# Nanobody design against a copper-binding protein

Target, a copper-binding protein from Pseudomonadota: MKTHFAIAAVATLALSGLAYAKGDLTLKPTELEELTVGLGDSGFGVSQQKYELETGKSYTLTIKSTGKKECAWQSPGLFQNIFLRKVEAGGMEIKAVHLTELEFEEEGEAEMFFVPIKPGNYAWYCKGMEERGMKGEFIVK

Starting nanobody (numbered sequentially, not by an antibody scheme): QVQLQESGGGLVQAGGSLRLSCAVSGITENIKGIYWYRQAPGKQRELVAIIYKSGSAFYADSAKGRFTISRDNTKNTVYLQMDNLKPEDTAVYYCNAFYNHQNYWGQGTQVTVSS

In silico complex, binder last:
């Protein structure tokens, strides 16, 4: 009596995606629509209130003030949860580890270059003018 | 080198229409944001209208319902259609853009609205 046992090998199919190194995440930024503050006869108008962003993507945002109202432009939540590449203003490239405020005392503009690193909803505002409607948010996914 | 050039100004009677153009040259990208300003003699320059990259527009209260801003990206040109013109619209009209972290201004085009 001779019995041959076939050993059945269970092959587990693993579906794996190829992972890549992303390289320098700051390159080739997506240009966000320009934000204008100080619109309307009262000067409390803003051009838009909401930006939808993705973590790990590079962006540039230009903020322009009409100068009708001083705007101490802040977004503490966003500033703490991005890599800041630079700010361009007045013919300068400003390289800083951290940003707390862009203050527009008069008509002027600044361009931020950044990469969001943490999902969240982060308010932006002209400090002290929030109840006047000089505010909005970044929705980062 | 980036340049903005306005055209389309002229003399028109009250209730008439004009279309201003702002031609942008020296760029390799679509027009981002173009601002139309005007300045009447003895007055400060005032914002009239904005068109953004998306095609969204903003109008000053004095322009709402009478002026329409639009663009043609294939020609890198922004238009300001001005209807139902009033003597108070008489001014030099300027286009302005912020591009590559610099401000650019056109030379202006005169609009004169007679009563």
């Amino acid at each position: 009596m001779k019995t041959h046992f076939a050993i059945a090998a269970v092959a587990t199919l693993a579906l794996s995606g190829l992972a890549y190194a992303k390289g320098d995440l700051t390159l080739k930024p997506t240009e966000l629509e320009e934000l204008t503050v100080g619109l309307g006869d009262s000067g409390f108008g803003v051009s838009q209130q909401k930006y939808e962003l993705e973590t790990g993507k590079s962006y540039t945002l230009t903020i322009k003030s009409t100068g009708k109202k001083e705007c101490a432009w802040q977004s503490p939540g966003l500033f703490q949860n991005i890599f800041l590449r630079k700010v361009e203003a007045g013919g300068m490239e400003i390289k800083a580890v951290h940003l707390t405020e862009l203050e527009f005392e008069e008509e002027g503009e600044a361009e931020m270059f950044f990469v969001p690193i943490k999902p969240g909803n982060y308010a932006w505002y002209c400090k002290g003018m929030e109840e006047r409607g000089m505010k909005g948010e970044f929705i980062v996914k | 080198q980036v340049q903005l050039q306005e055209s389309g100004g002229g003399l028109v009677q009250a209730g008439g229409s004009l279309r201003l153009s702002c031609a942008v040259s020296g760029i390799t990208e679509n027009i981002k944001g173009i601002y139309w300003y005007r300045q009447a003699p003895g007055k400060q320059r005032e914002l009239v209208a904005i068109i953004y990259k998306s095609g969204s527009a903003f109008y000053a209260d004095s322009a709402k319902g009478r002026f329409t801003i639009s663009r043609d990206n294939t020609k890198n040109t922004v238009y300001l259609q001005m209807d139902n013109l009033k003597p108070e619209d008489t001014a030099v009209y300027y286009c302005n853009a912020f591009y590559n972290h610099q401000n650019y201004w056109g030379q202006g085009t005169q609009v004169t609205v007679s009563s």

All structures and binding effects described here are computational predictions, with no experimental measurements behind them.

## CDR1 and CDR2 at the acidic loop

Step 1 makes the substitution K32V in the binder's CDR1, where the lysine lies against target E31 and forms a salt bridge with it. Predicted affinity decreases sharply, and the starting design remains the running best. The variant has no reliable docked position. Valine is short and uncharged, so the lost charge pairing is a likely cause.

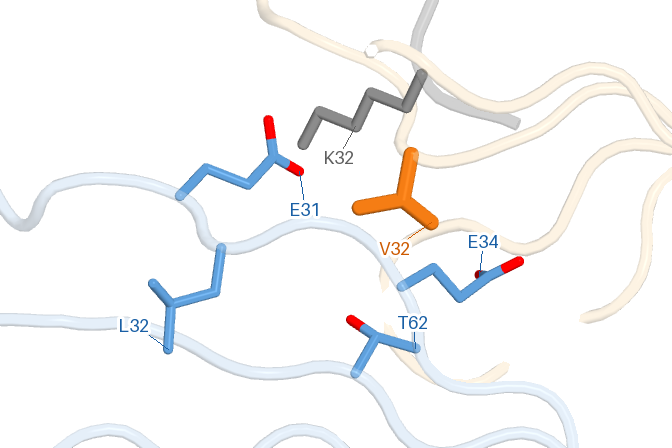
K32V overlaid on the earlier pose near target E31, L32, E34 and T62, with the old side chain gray, the new one orange and target residues blue. The close-ups each come from a single predicted structure, whose polar contacts are dashed; the description keeps to bonds found in a majority of the models.

Step 2 tries Y52D in CDR2. The tyrosine rests on target E33, E34 and S47 and hydrogen-bonds to target T36. The result is a large decrease in predicted affinity, and the complex cannot be modelled with confidence. Aspartate removes a broad ring and puts negative charge beside glutamates, and both probably hurt.

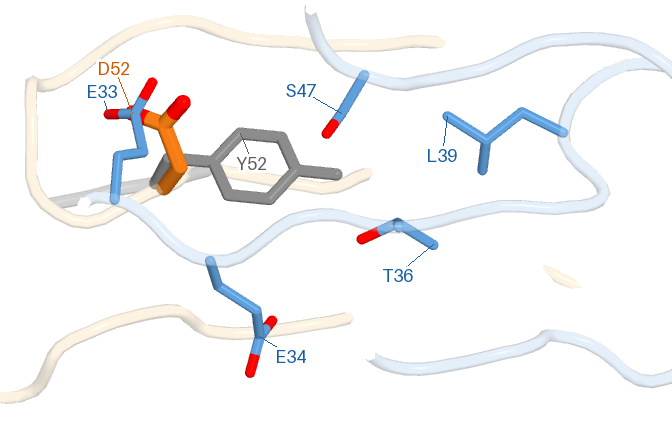
Y52D overlaid on the earlier pose, with target E33, E34, T36, L39 and S47.

Step 3 is S54D, also in CDR2, where the serine hydrogen-bonds to target E33 through both its backbone and its side chain. Predicted affinity decreases steeply, again without a dependable pose. A serine hydroxyl can donate a hydrogen bond to glutamate, whereas a charged aspartate cannot and would be expected to repel it.

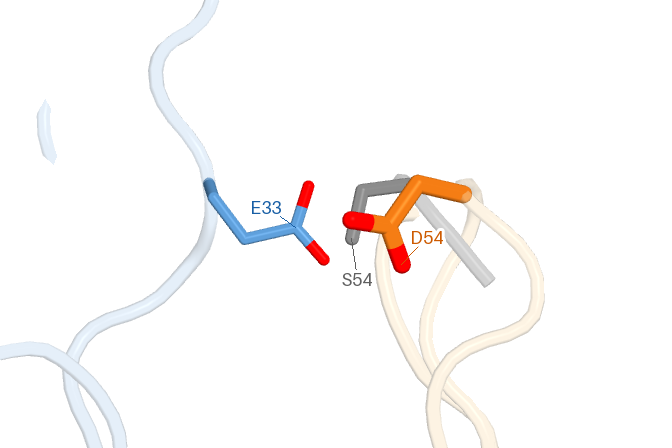
S54D beside target E33.

## CDR3 and positions beside the interface

Step 4 introduces N96F in CDR3, replacing an asparagine that hydrogen-bonds to target K64. Predicted affinity is essentially unchanged, so the substitution is not kept. The phenylalanine lies against target K64 and E109. Binder Y37 picks up a hydrogen bond to K64, and binder H101 gains packing and a backbone hydrogen bond with target G91. These gains may simply offset the lost asparagine bond.

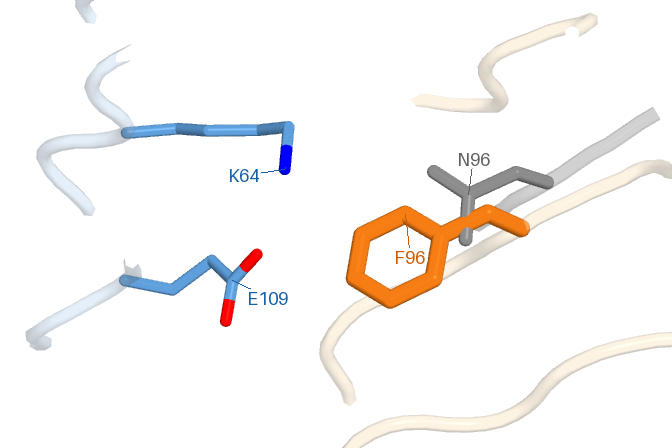
N96F with target K64 and E109.

Step 5 makes H101A in CDR3, where the histidine touches target E88 and hydrogen-bonds to it. Predicted affinity increases, and this design becomes the running best. Alanine still touches E88, and its backbone now hydrogen-bonds to the backbone of target G91. A small side chain may let CDR3 settle against the target's glycine-containing loop. The same backbone bond appears with histidine in step 4, however, so it is unlikely to be the whole explanation.

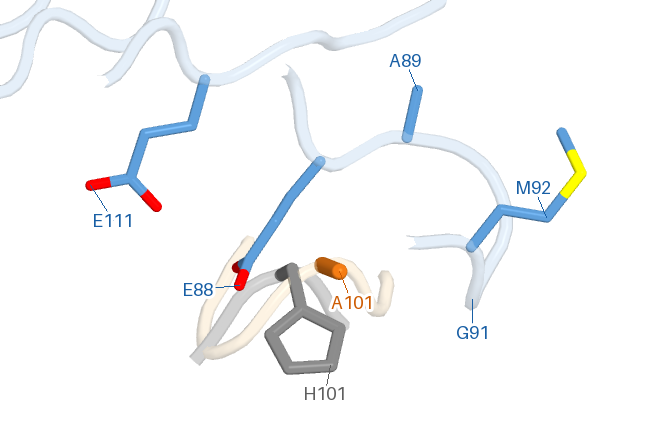
H101A with target E88, A89, G91, M92 and E111.

Step 6 adds I34V to the H101A design. This CDR1 isoleucine makes no persistent contact with the target. Predicted affinity increases, and I34V joins H101A in the running best. Valine makes no persistent contact either, so the contacts do not explain the gain. An effect on how CDR1 sits against the nanobody's core is possible.

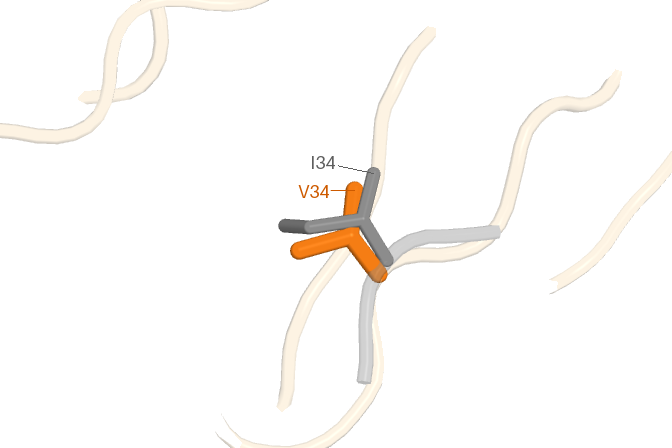
I34V, with no target residue close enough to be drawn.

Step 7 tests Y99H, at a CDR3 position that has no lasting contact with the target. Predicted affinity stays about level, and the tyrosine is retained. Histidine also stays clear of the target, which suggests that this side chain contributes little to the interface.

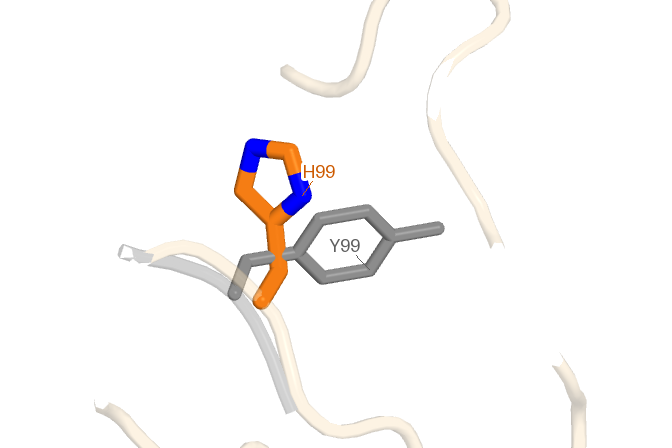
Y99H, with no target residue near enough to show.

## CDR2 and the neighbouring loops

Step 8 returns to the binder serine that hydrogen-bonds to target E33, this time with S54T. Predicted affinity decreases, and the running best keeps S54. Threonine retains a side-chain hydrogen bond to E33 and presses against it, but the backbone hydrogen bond disappears. Its extra methyl group may hold the loop away from the glutamate. Together with S54D, this points to a need for a very small, neutral donor.

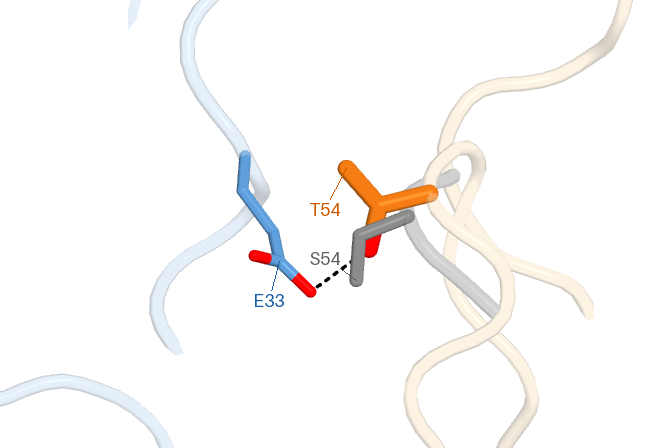
S54T beside target E33.

Step 9 combines Y52N and N96D. Binder Y52 covers target E33, E34 and S47 and bonds to T36, while binder N96 bonds to target K64. A large decrease in predicted affinity follows, and neither substitution is kept.

N52 touches and hydrogen-bonds to E33 but loses the tyrosine's other partners. D96 forms a salt bridge with K64, yet sits near the like charges of target E107 and E109. Binder G33 gains a backbone hydrogen bond to target E34, and binder F58 meets target S47. Meanwhile binder K32 stops packing on target E31, and binder Y35 loses its hold on E34. The missing ring and the added charge could each be responsible.

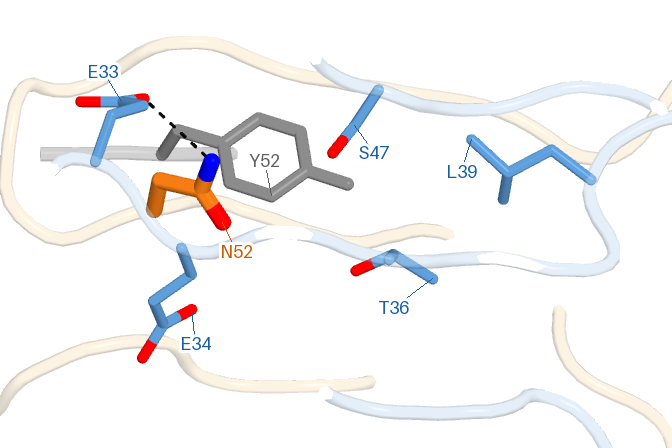
Y52N with target E33, E34, T36, L39 and S47.

Step 10 makes Y52F, removing only the hydroxyl from the binder tyrosine that lies on target E33, E34 and S47 and bonds to T36. Predicted affinity decreases, so tyrosine stays. Phenylalanine preserves the packing but cannot make the T36 hydrogen bond, which implies that this bond matters. The loss is smaller than with Y52D, suggesting that the neutral ring is useful too.

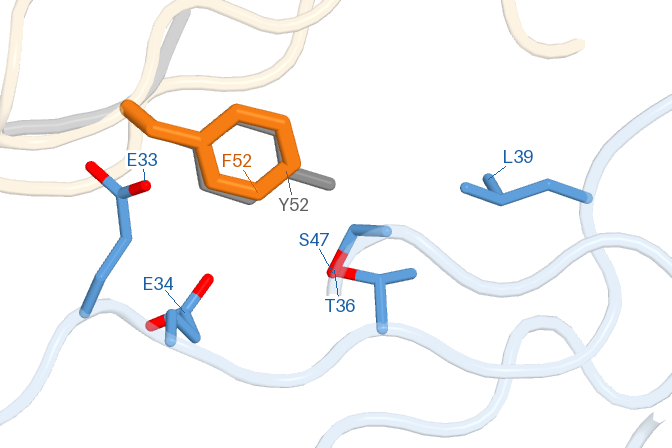
Y52F with target E33, E34, T36, L39 and S47.

Step 11 is N100S in CDR3, where the asparagine only grazes target E88. There is no appreciable change in predicted affinity, and the running best stands. Serine makes similarly faint contact, so either small polar residue seems to serve at this edge.

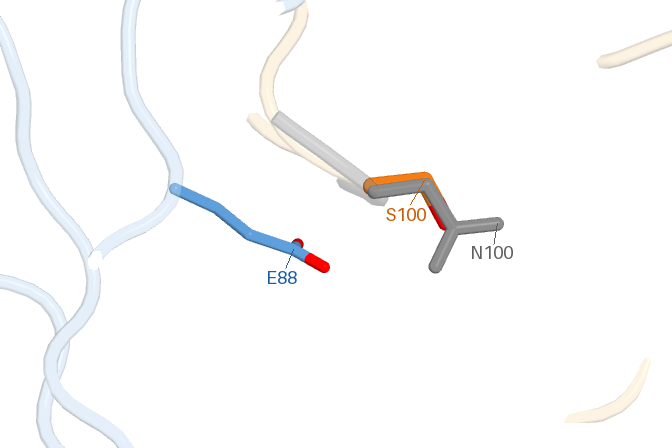
N100S near target E88.

Step 12 places G33D in CDR1, at a glycine that just brushes target E34. Predicted affinity decreases sharply, and no trustworthy pose emerges. The aspartate would bring both bulk and negative charge toward the glutamate, and it may also restrict a backbone shape that glycine allows. A residue with little contact can evidently still be hard to replace.

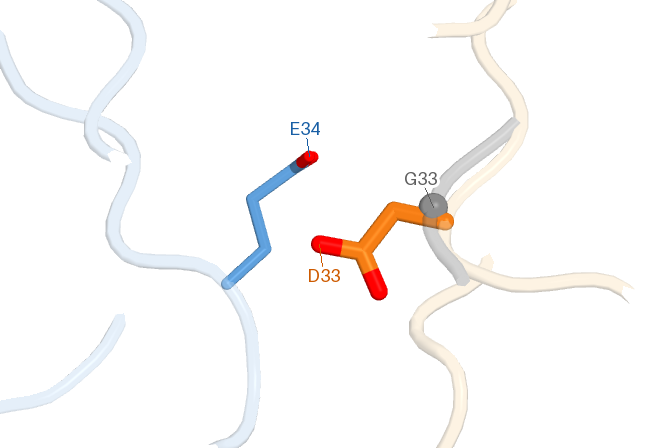
G33D overlaid on the earlier pose beside target E34.

Step 13 pairs Y52N with A101M. Binder Y52 sits on target E33, E34 and S47 and bonds to T36, while binder A101 touches target E88 and G91 and bonds to the G91 backbone. The pair brings a steep decrease in predicted affinity and is dropped. With no reliable pose, the new contacts cannot be read. Methionine might crowd the target loop, but every variant lacking Y52 fares worse, so the cost of A101M itself is unknown.

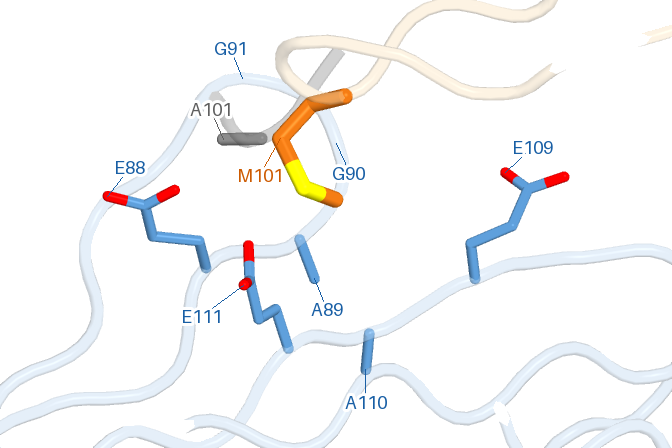
A101M with target E88, A89, G90, G91, E109, A110 and E111.

## Contacts with the target's strands

Step 14 tries N103Y in CDR3, where the asparagine hydrogen-bonds to target E109. Predicted affinity decreases by a wide margin, and the substitution is discarded. Tyrosine lies against target K64 and E109 but makes no hydrogen bond to E109. The ring is probably too long to place its hydroxyl where a short polar side chain can reach the glutamate.

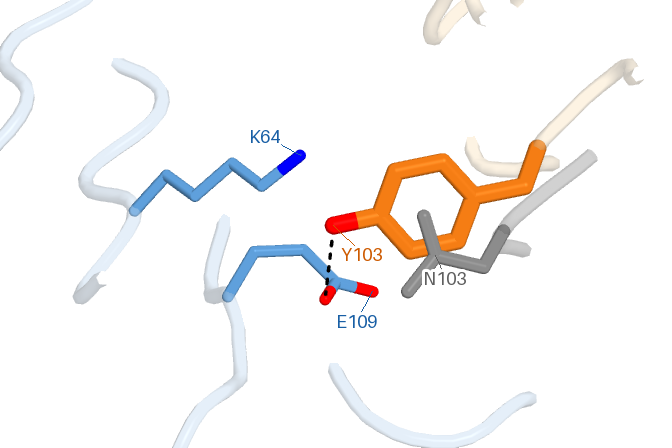
N103Y with target K64 and E109.

Step 15 combines E29S in CDR1 with N103T in CDR3. Binder E29 sits near the like charge of target E31, and binder N103 bonds to target E109. Predicted affinity increases, and both substitutions join I34V and H101A in the running best.

S29 has no persistent target contact, and the close pairing of negative charges is gone. T103 keeps the hydrogen bond to E109 and also packs against it. Binder K53 gains a hydrogen bond to the backbone of target E31. Less repulsion and a snugger fit at E109 are both plausible causes, but neither substitution is tested alone.

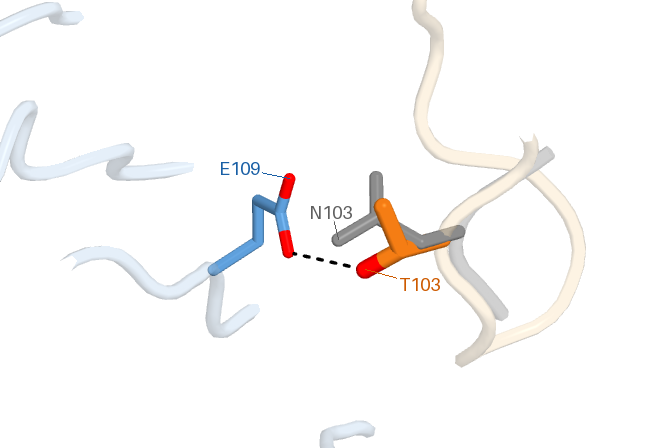
N103T beside target E109.

Step 16 makes Y35V in CDR1. This tyrosine hydrogen-bonds to target E34 and T36 and packs against both, as well as against target K64. Predicted affinity decreases sharply, leaving the running best as it is. Valine touches only K64. Binder K53 also loses its bond to the target E31 backbone, binder N96 its bond to K64, and binder T103 its packing on target E109. Losses across all the CDRs suggest that Y35 helps seat the whole nanobody.

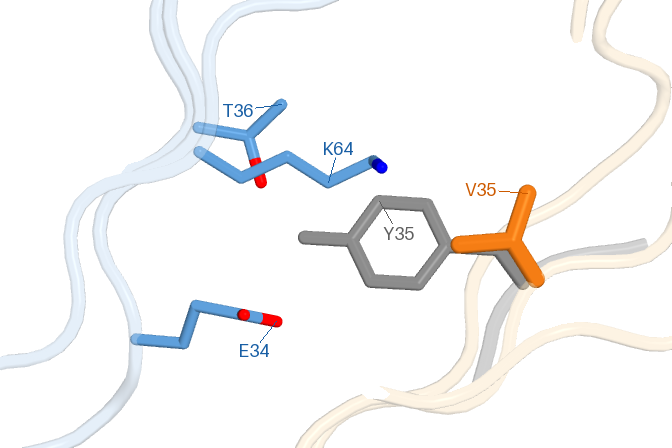
Y35V with target E34, T36 and K64.

Step 17 changes CDR3 with F98L and A101T. Binder F98 lies on target T62 and E109, while binder A101 touches target E88 and G91 and bonds to the backbones of G90 and G91. The decrease in predicted affinity is large, and neither is carried forward.

Leucine keeps E109 but no longer reaches T62. Threonine hydrogen-bonds to E88 and touches E88 and target E111, but the backbone bonds to the glycines vanish. Binder G33 gains a backbone bond to target E34. However, binder Y37 loses its bond to target K64, binder K53 its bond to the target E31 backbone, and binder T103 its packing on E109. CDR3 probably shifts, though the effect cannot be assigned to either substitution.

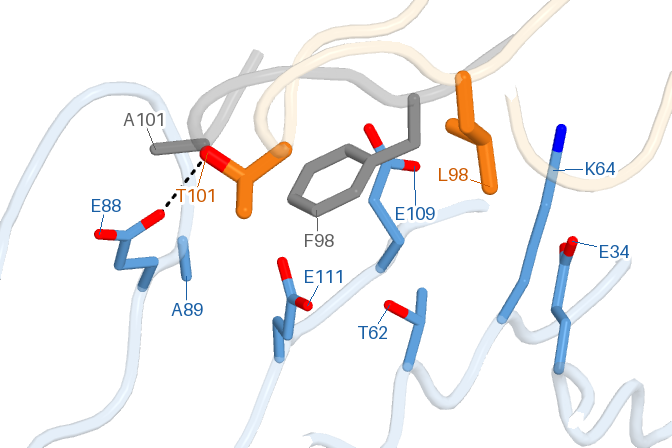
F98L and A101T with target E34, T62, K64, E88, A89, E109 and E111.

## The assembled interface

The best design overall comes from step 15 and carries E29S, I34V, H101A and N103T. Its predicted affinity is far higher than that of the starting nanobody, and its interface is modelled with confidence.

Final sequence: QVQLQESGGGLVQAGGSLRLSCAVSGITSNIKGVYWYRQAPGKQRELVAIIYKSGSAFYADSAKGRFTISRDNTKNTVYLQMDNLKPEDTAVYYCNAFYNAQTYWGQGTQVTVSS

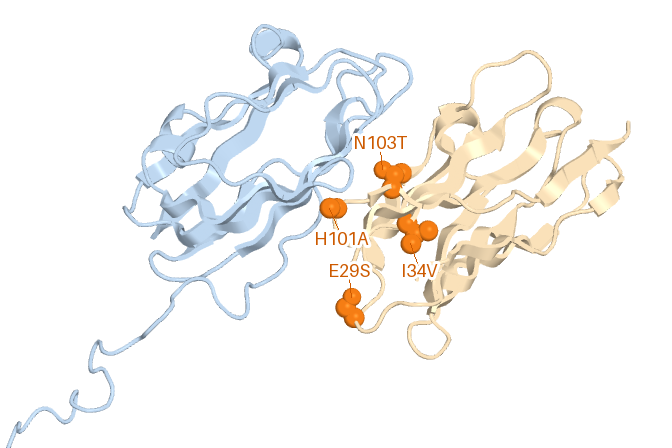
The whole final complex, with the target pale blue, the binder pale orange and side chains that differ from the start as orange spheres.

## What the target wants from a binder

At the target's acidic loop of E31, E33 and E34, the predictions favor positive charges and neutral hydrogen-bond donors. Binder K32 forms salt bridges with target E31 and E111, and binder K53 also pairs with E31. Binder position 54 does best with serine, and position 33 with glycine. Aspartate at binder positions 33, 52 or 54 is disfavored.

Around target E34 and T36, the predictions favor tyrosines at binder positions 35 and 52, each supplying a ring for packing and a hydroxyl for hydrogen bonding. Shrinking either is costly, and even removing the Y52 hydroxyl lowers predicted affinity. In the framework, binder Y37 bonds to target K64 and E107, and binder R45 pairs with E107, although neither is varied here.

In CDR3, the favored design has alanine at 101, with its backbone against target G90 and G91, and a short polar residue at 103 that bonds to target E109. It retains F98 over target T62 and E109. Position 96 accepts asparagine or phenylalanine, and positions 99 and 100 tolerate the substitutions tried. Valine is favored over isoleucine at binder position 34, for reasons the contacts do not reveal.

Overall, the predictions favor keeping the tyrosines and the close backbone contacts, while avoiding a large ring at binder position 103 and new negative charge near the target's glutamates.